Researcher: The target is a Brassica protein, the No apical meristem-associated C-terminal domain-containing protein, or possibly one domain of it. Its site is largely helical and mixes aromatic, aliphatic and charged side chains. The starting design is a 75-residue minibinder.

Target: DEARPVGVKASKAKGKSSVSKQASLEEKEKERKEFQNVWELREKDFALKDKLNKQKLLDKLMGKTEPLSELELALKEQLIRDMLCI

Starting binder: MSKEERILATAQAIDRLAKAPGIMLKTVRILYMAGEKEPAESLQKVADKGEKIYDDLVDEALKLIDEIDEEKKNN

Structure prediction before any mutation:
Amino acid sequence: DEARPVGVKASKAKGKSSVSKQASLEEKEKERKEFQNVWELREKDFALKDKLNKQKLLDKLMGKTEPLSELELALKEQLIRDMLCI
Amino acid sequence: MSKEERILATAQAIDRLAKAPGIMLKTVRILYMAGEKEPAESLQKVADKGEKIYDDLVDEALKLIDEIDEEKKNN
């Protein structure tokens, strides 16, 4: 069984192509992780924008003193539901 | 179309459209992380357009509510 392991992989000092390939892979992985982090923030940013926009609409509807139409009541109820499920 | 009918249609469109940009943005990330960079970039452009349409509809709804409230105060 000991005859099977090549104990030490030859570490060539002239591994410029191998070193360049390893550095390129590490840079692509870093770029991918940076994309993921930025994109997750964009996803959360849109979700926050939607929540704030619904709050703005609700504020305008809550400021009305007259009876709301059936459609305005439905919108108000939907906005309240969305805000509570934060 | 009356202002009240426009605000209702706009509010219904906002409700339907709020989910689409969020889903598309998540899908862009999934595609990119799976190595499908070109499809991810193509979907990103669609998501950007969808978000702009969403922003415009919200602005229109807020404007219409303000216009309706202003008309009622002038009674």

Modeller: The structures are computed, so every effect on binding drawn from them is a prediction rather than a measurement. Each design is compared with the parent sequence, meaning the best so far, and all mutations are in the binder.

Researcher: Is M33Y/L62T harmful or helpful?

Modeller: Harmful, the predictions suggest. In the parent sequence, M33 in helix 1 touches target R32 and Q36, while L62 in helix 2 lies against target K56, L57 and K60. Threonine may cover that patch less well, but the variant cannot be placed reliably on the target, so its contacts offer no explanation.

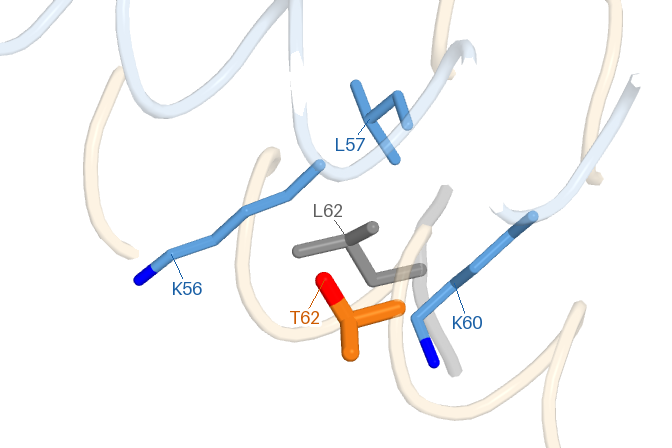
L62T beside target K56, L57 and K60, with the old side chain gray, the new one orange and target residues blue. Each close-up shows one of several predicted models, with close polar atoms joined by dashes; the text goes by what most predictions agree on, which may be fewer bonds.

Researcher: I need a binder at least as good as the parent sequence. Does V58A clear that bar?

Modeller: Yes, it is predicted to match it. Valine and alanine at this helix 2 position both touch target N53, so the extra methyl groups seem dispensable. A tie leaves the parent sequence in place.

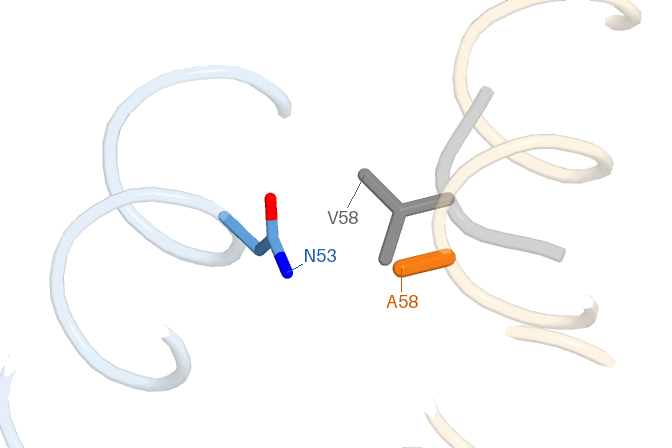
V58A beside target N53.

Researcher: Could you help me understand how A11Y/I65M affects recognition of the target?

Modeller: Predicted recognition improves, and both mutations are carried forward. In helix 1, A11 reaches only target L75, whereas tyrosine spans K54, L57, L75, Q78, L79 and D82, hydrogen bonding to the last. In helix 2, methionine keeps isoleucine's contact with target K60 and adds L57 and L61. Both plausibly bury more of this leucine-rich surface, though their shares cannot be separated.

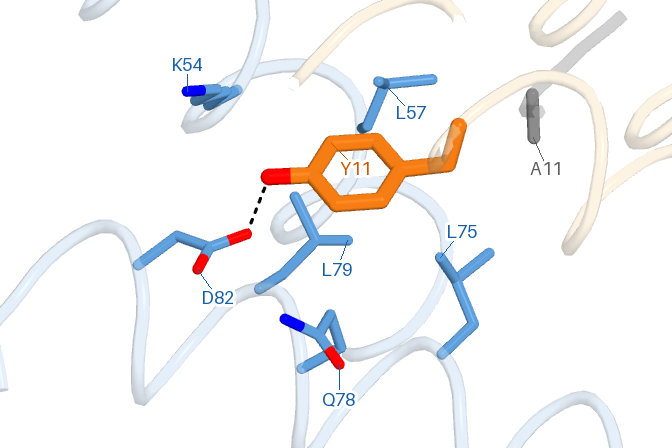
A11Y among target K54, L57, L75, Q78, L79 and D82.

Researcher: Does E4F/Q44V/L62K do anything to binding at all?

Modeller: Yes, it weakens predicted binding and is not kept. F4 retains contact with target L71 and removes a negative charge near target E72, while V44 touches target W39 as glutamine does. K62, however, gives up leucine's packing and puts a positive charge near target K56. That is a likely cost, although it is not tested alone.

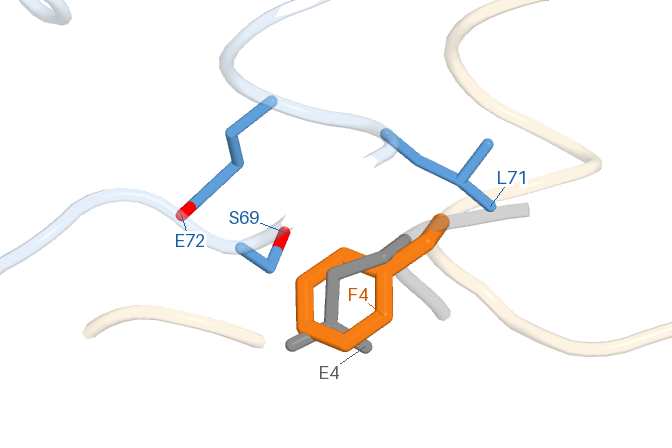
E4F near target S69, L71 and E72.

Researcher: Explain how E51D changes binding.

Modeller: It leaves modelled binding as is. The shorter acid in helix 2 still touches target F46, and its salt bridge moves from target K49 to R42, apparently an even trade. The parent sequence keeps E51.

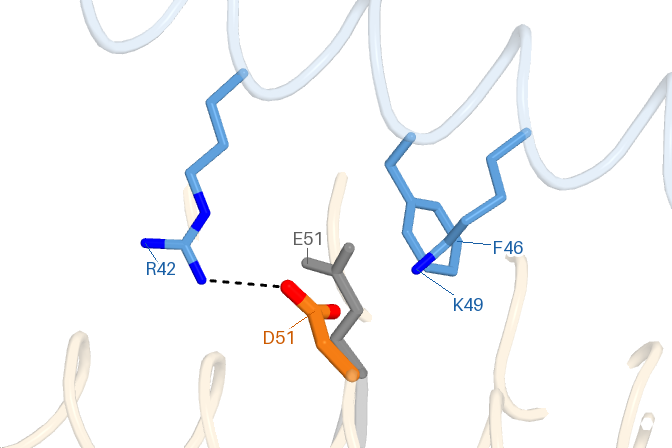
E51D with target R42, F46 and K49.

Researcher: True or false: I7L strengthens binding.

Modeller: True, predicted binding improves, and L7 joins the parent sequence. Isoleucine in helix 1 only grazes target L75, while leucine settles against it. The two are the same size but branch at different carbons, so shape probably matters here. Elsewhere, binder Y32 gains contact with target W39, and binder D69 with target K64, which may contribute.

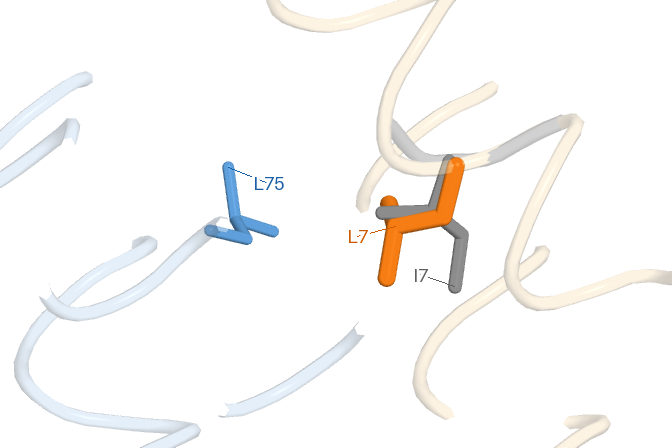
I7L beside target L75.

Researcher: Is D15V/I68D harmful or helpful?

Modeller: Harmful, by prediction, so it is set aside. Valine in helix 1 removes a negative charge near target D82, but loses the salt bridge to target K54 and hardly reaches either residue. In helix 2, D68 turns glancing contacts into a salt bridge with target K64 and a like-charge approach to target E72. Either the lost bridge or the new repulsion could be responsible.

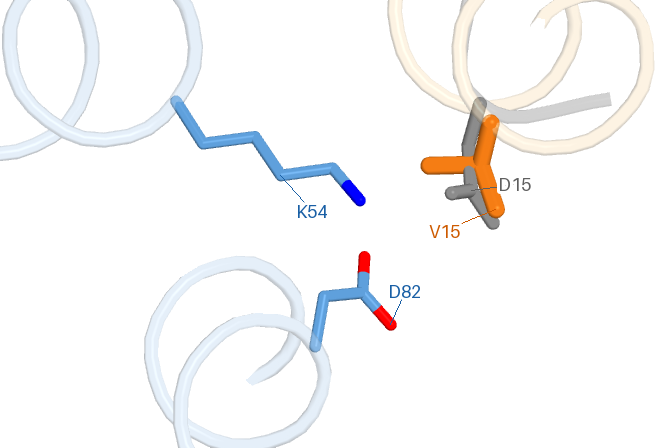
D15V near target K54 and D82.

Researcher: Does L25Q/L62I clear the bar of being at least as good as the parent sequence?

Modeller: Yes, it matches it in the predictions, without replacing it. Q25 in helix 1 keeps leucine's contacts with target W39 and R42 and adds a backbone hydrogen bond with W39. I62 holds target K56 and K60 but loses L57. The effects may be small, or they may cancel.

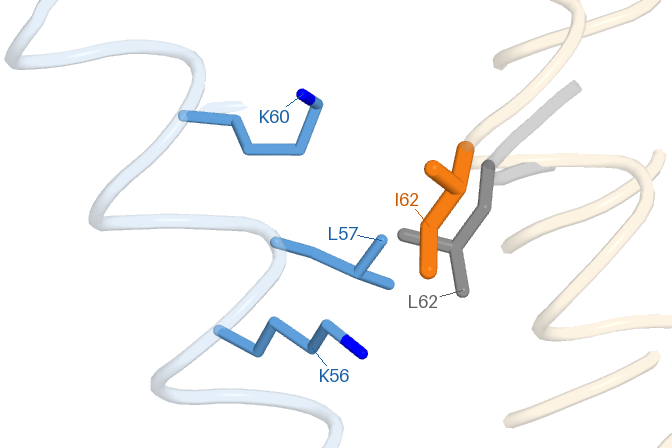
L62I beside target K56, L57 and K60.

Researcher: I wonder what L62W/M65E does to recognition of the target.

Modeller: Recognition is predicted to suffer, so neither mutation stays. Despite its size, W62 loses leucine's contact with target L57. E65 forms a salt bridge with target K64, but abandons L57 and L61 and approaches the like charge of E72. Binder Y11 also loses target L57. Uncovering these leucines seems to cost more than the bridge returns.

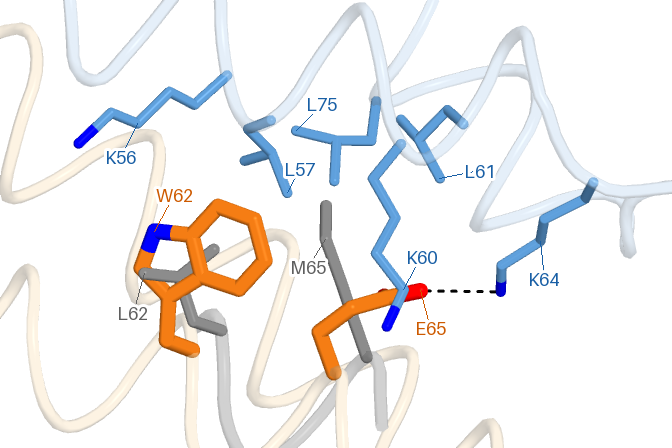
M65E and L62W with target K56, L57, K60, L61, K64 and L75.

Researcher: Does K72M do anything to binding?

Modeller: Not really, it is computed to be neutral, and K72 stays. Near the end of helix 2, lysine pairs with target E72 and hydrogen bonds to the backbone of P67, but sits close to the positive K64. Methionine simply touches target E66, perhaps shedding attraction and repulsion in similar measure.

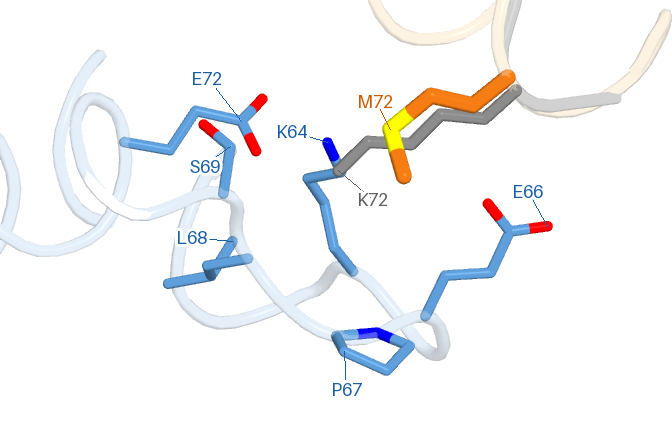
K72M near target K64, E66, P67, L68, S69 and E72.

Researcher: Briefly, how does Q12L/D15R/Q44D change binding?

Modeller: It boosts predicted binding and becomes the parent sequence. D15 pairs with target K54 but lies near the negative D82; arginine instead pairs with D82 and rests against Q78. In helix 2, D44 keeps glutamine's contact with target W39 and adds a salt bridge to R42. Q12 brushes target Q78, while L12 has no consistent partner. Better charge matching is the likeliest explanation.

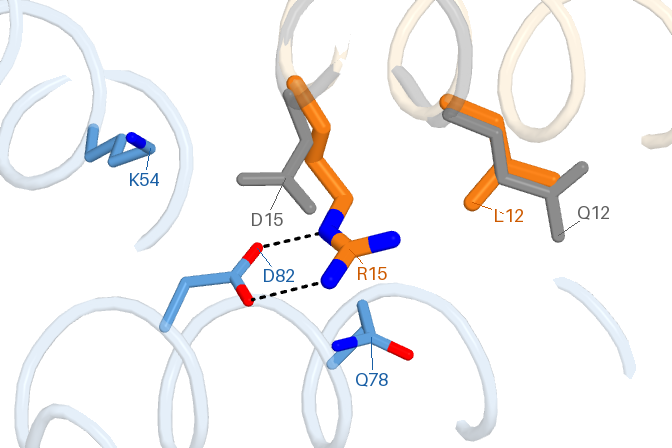
D15R and Q12L with target K54, Q78 and D82.

Researcher: True or false: R15A/Y32L strengthens binding.

Modeller: False; expected binding is essentially unchanged, and the parent sequence stands. Alanine loses the salt bridge to target D82, while L32 in helix 1 covers target F35 and W39 as tyrosine does. The bridge therefore looks dispensable here, although L32, or a new contact between binder L12 and target Q78, might compensate.

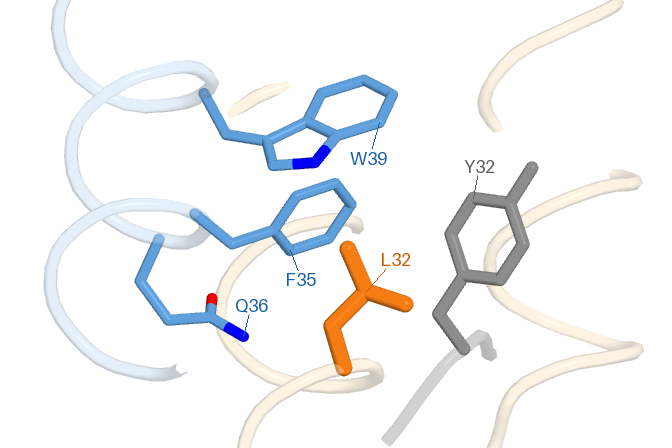
Y32L beside target F35, Q36 and W39.

Researcher: Is L8Y/V28L harmful or helpful?

Modeller: Neither, according to the predictions, so it is not adopted. Both positions are in helix 1. Y8 keeps target L75 and adds A74, and L28 meets target W39 as valine does. Meanwhile binder R29 and Y32 lose contact with W39, so the extra bulk may merely redistribute the packing.

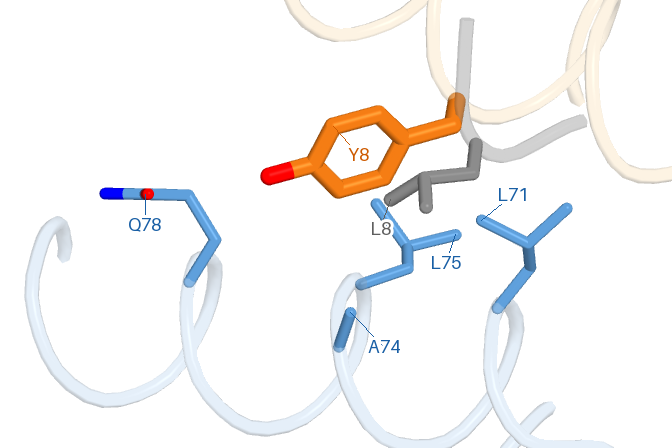
L8Y among target L71, A74, L75 and Q78.

Researcher: I need to at least equal the parent sequence. Does Y32R/D44E manage that?

Modeller: Yes, it draws level in predicted binding, though it is not carried forward. Binder R32 lies against target F35 and W39 as tyrosine does, and E44 preserves aspartate's contact with target W39 and its bridge to R42. Both positions seem to accept substitutes that keep the same partners.

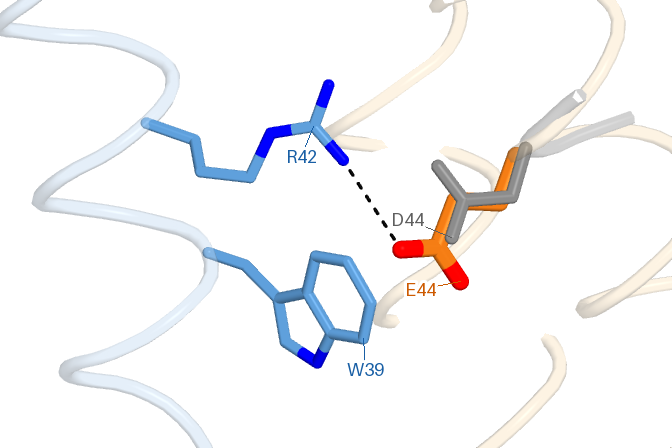
D44E beside target W39 and R42.

Researcher: Help me understand the effect of R15D on recognition.

Modeller: Modelled recognition suffers, so R15 stays. Aspartate regains the bridge to target K54, but loses arginine's contact with target Q78 and faces D82 with a like charge. Since alanine is tolerated alongside Y32L, repulsion probably matters more than the missing arginine. Removing the acid does not rescue D15V/I68D, but there the second mutation may mask a benefit.

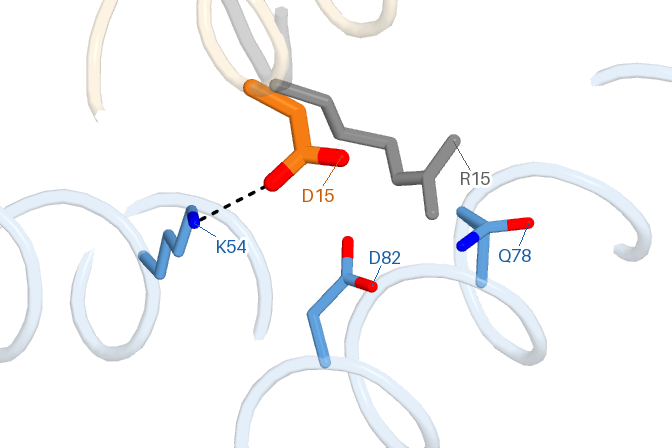
R15D with target K54, Q78 and D82.

Researcher: Does M65Y/I68Y have any effect on binding?

Modeller: Yes, it greatly weakens predicted binding and is dropped. Y65 keeps target K60 and L61 and hydrogen bonds to E72, but loses L57. Y68, replacing a scarcely engaged isoleucine, touches target L71 and E72 and hydrogen bonds to S69. In helix 1, binder E5, L8 and Y11 lose target L71, L75 and K54, respectively. The two rings may gain their contacts by displacing that helix.

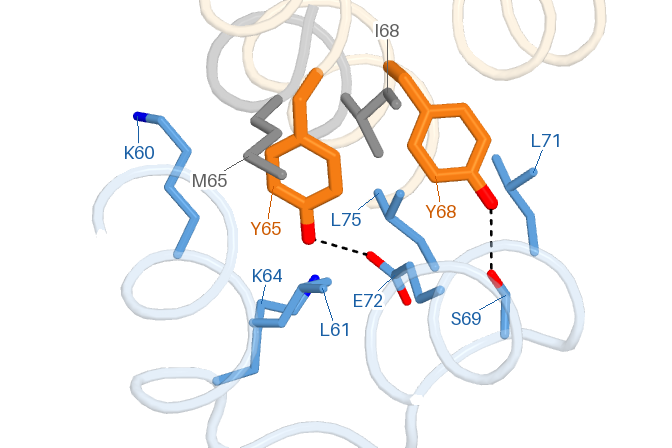
M65Y and I68Y with target K60, L61, K64, S69, L71, E72 and L75.

Researcher: How does S2Q/R29K change binding?

Modeller: It leaves predicted binding as is, and the parent sequence too. S2, in the opening loop, skims target L71, and glutamine finds no lasting contact. K29 in helix 1 preserves arginine's contact with target W39 and its bridge to E40, adding Q36. Either long, positive side chain appears to serve.

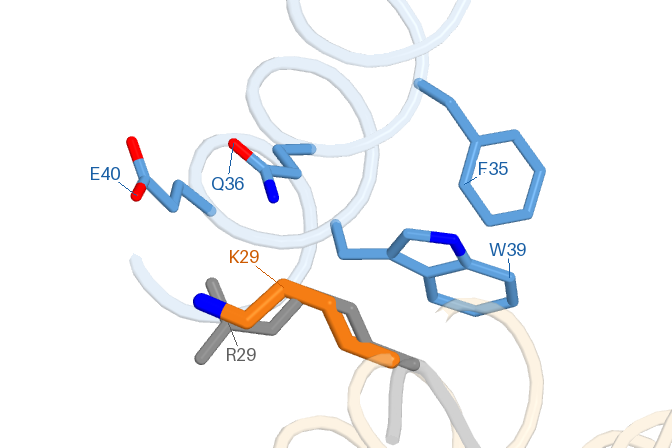
R29K near target F35, Q36, W39 and E40.

Researcher: True or false: P21M strengthens binding.

Modeller: False; computed binding is about the same, so P21 remains. Both residues meet target F46 from helix 1. Nearby, binder L25 gains target F46 but loses W39, suggesting a rearrangement with no net benefit.

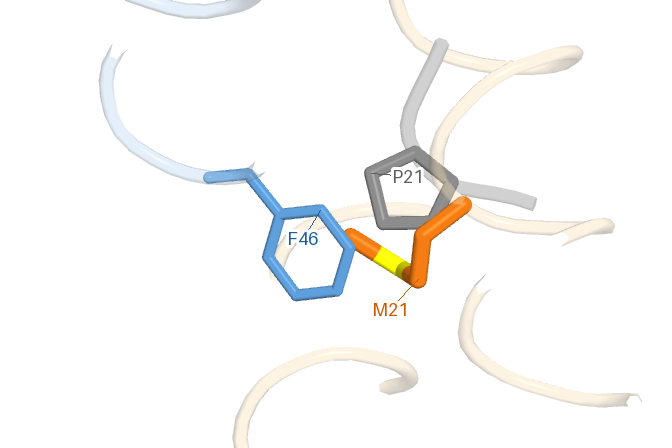
P21M beside target F46.

Researcher: Which design is best overall?

Modeller: The one carrying I7L/A11Y/Q12L/D15R/Q44D/I65M. It is predicted to bind far better than the start, and its interface is modelled with confidence.

Final binder: MSKEERLLATYLAIRRLAKAPGIMLKTVRILYMAGEKEPAESLDKVADKGEKIYDDLVDEALKLMDEIDEEKKNN

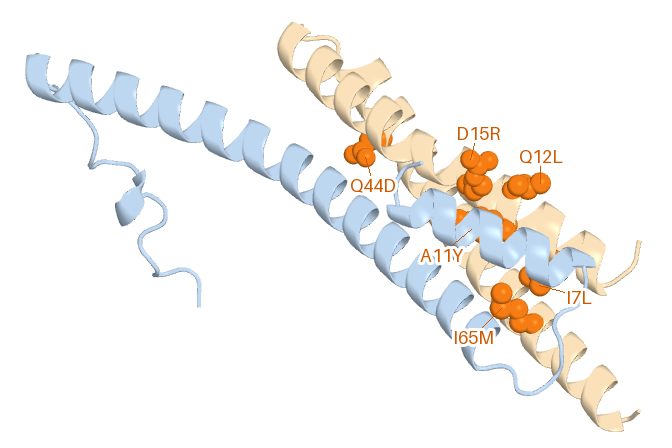
The final complex, with the target pale blue, the binder pale orange and side chains that differ from the start as orange spheres.

Researcher: What does this target want from a binder?

Modeller: The predictions favor well-fitted nonpolar cover for target L57, L61, L75 and L79. The binder supplies it through leucine at 7, tyrosine at 11 together with methionine at 65, and an aliphatic residue at 62. They also favor avoiding an acid at binder position 15, opposite target D82, and accept either acid at 44, opposite target R42.

Around target F35, W39 and F46, binder positions 21, 25, 28, 29 and 32 tolerate the substitutions tried. Binder Y54 hydrogen bonds to target D50 and N53, and binder D48, D55 and D66 pair with target R42, K49 and K60, but their importance is untested.

The predictions disfavor designs with threonine, lysine or tryptophan at 62, an acid at 65 or 68, and especially tyrosines at both 65 and 68, though each warning comes from combined mutations. A new salt bridge or hydrogen bond appears to be a poor trade when it costs packing against the target's leucines.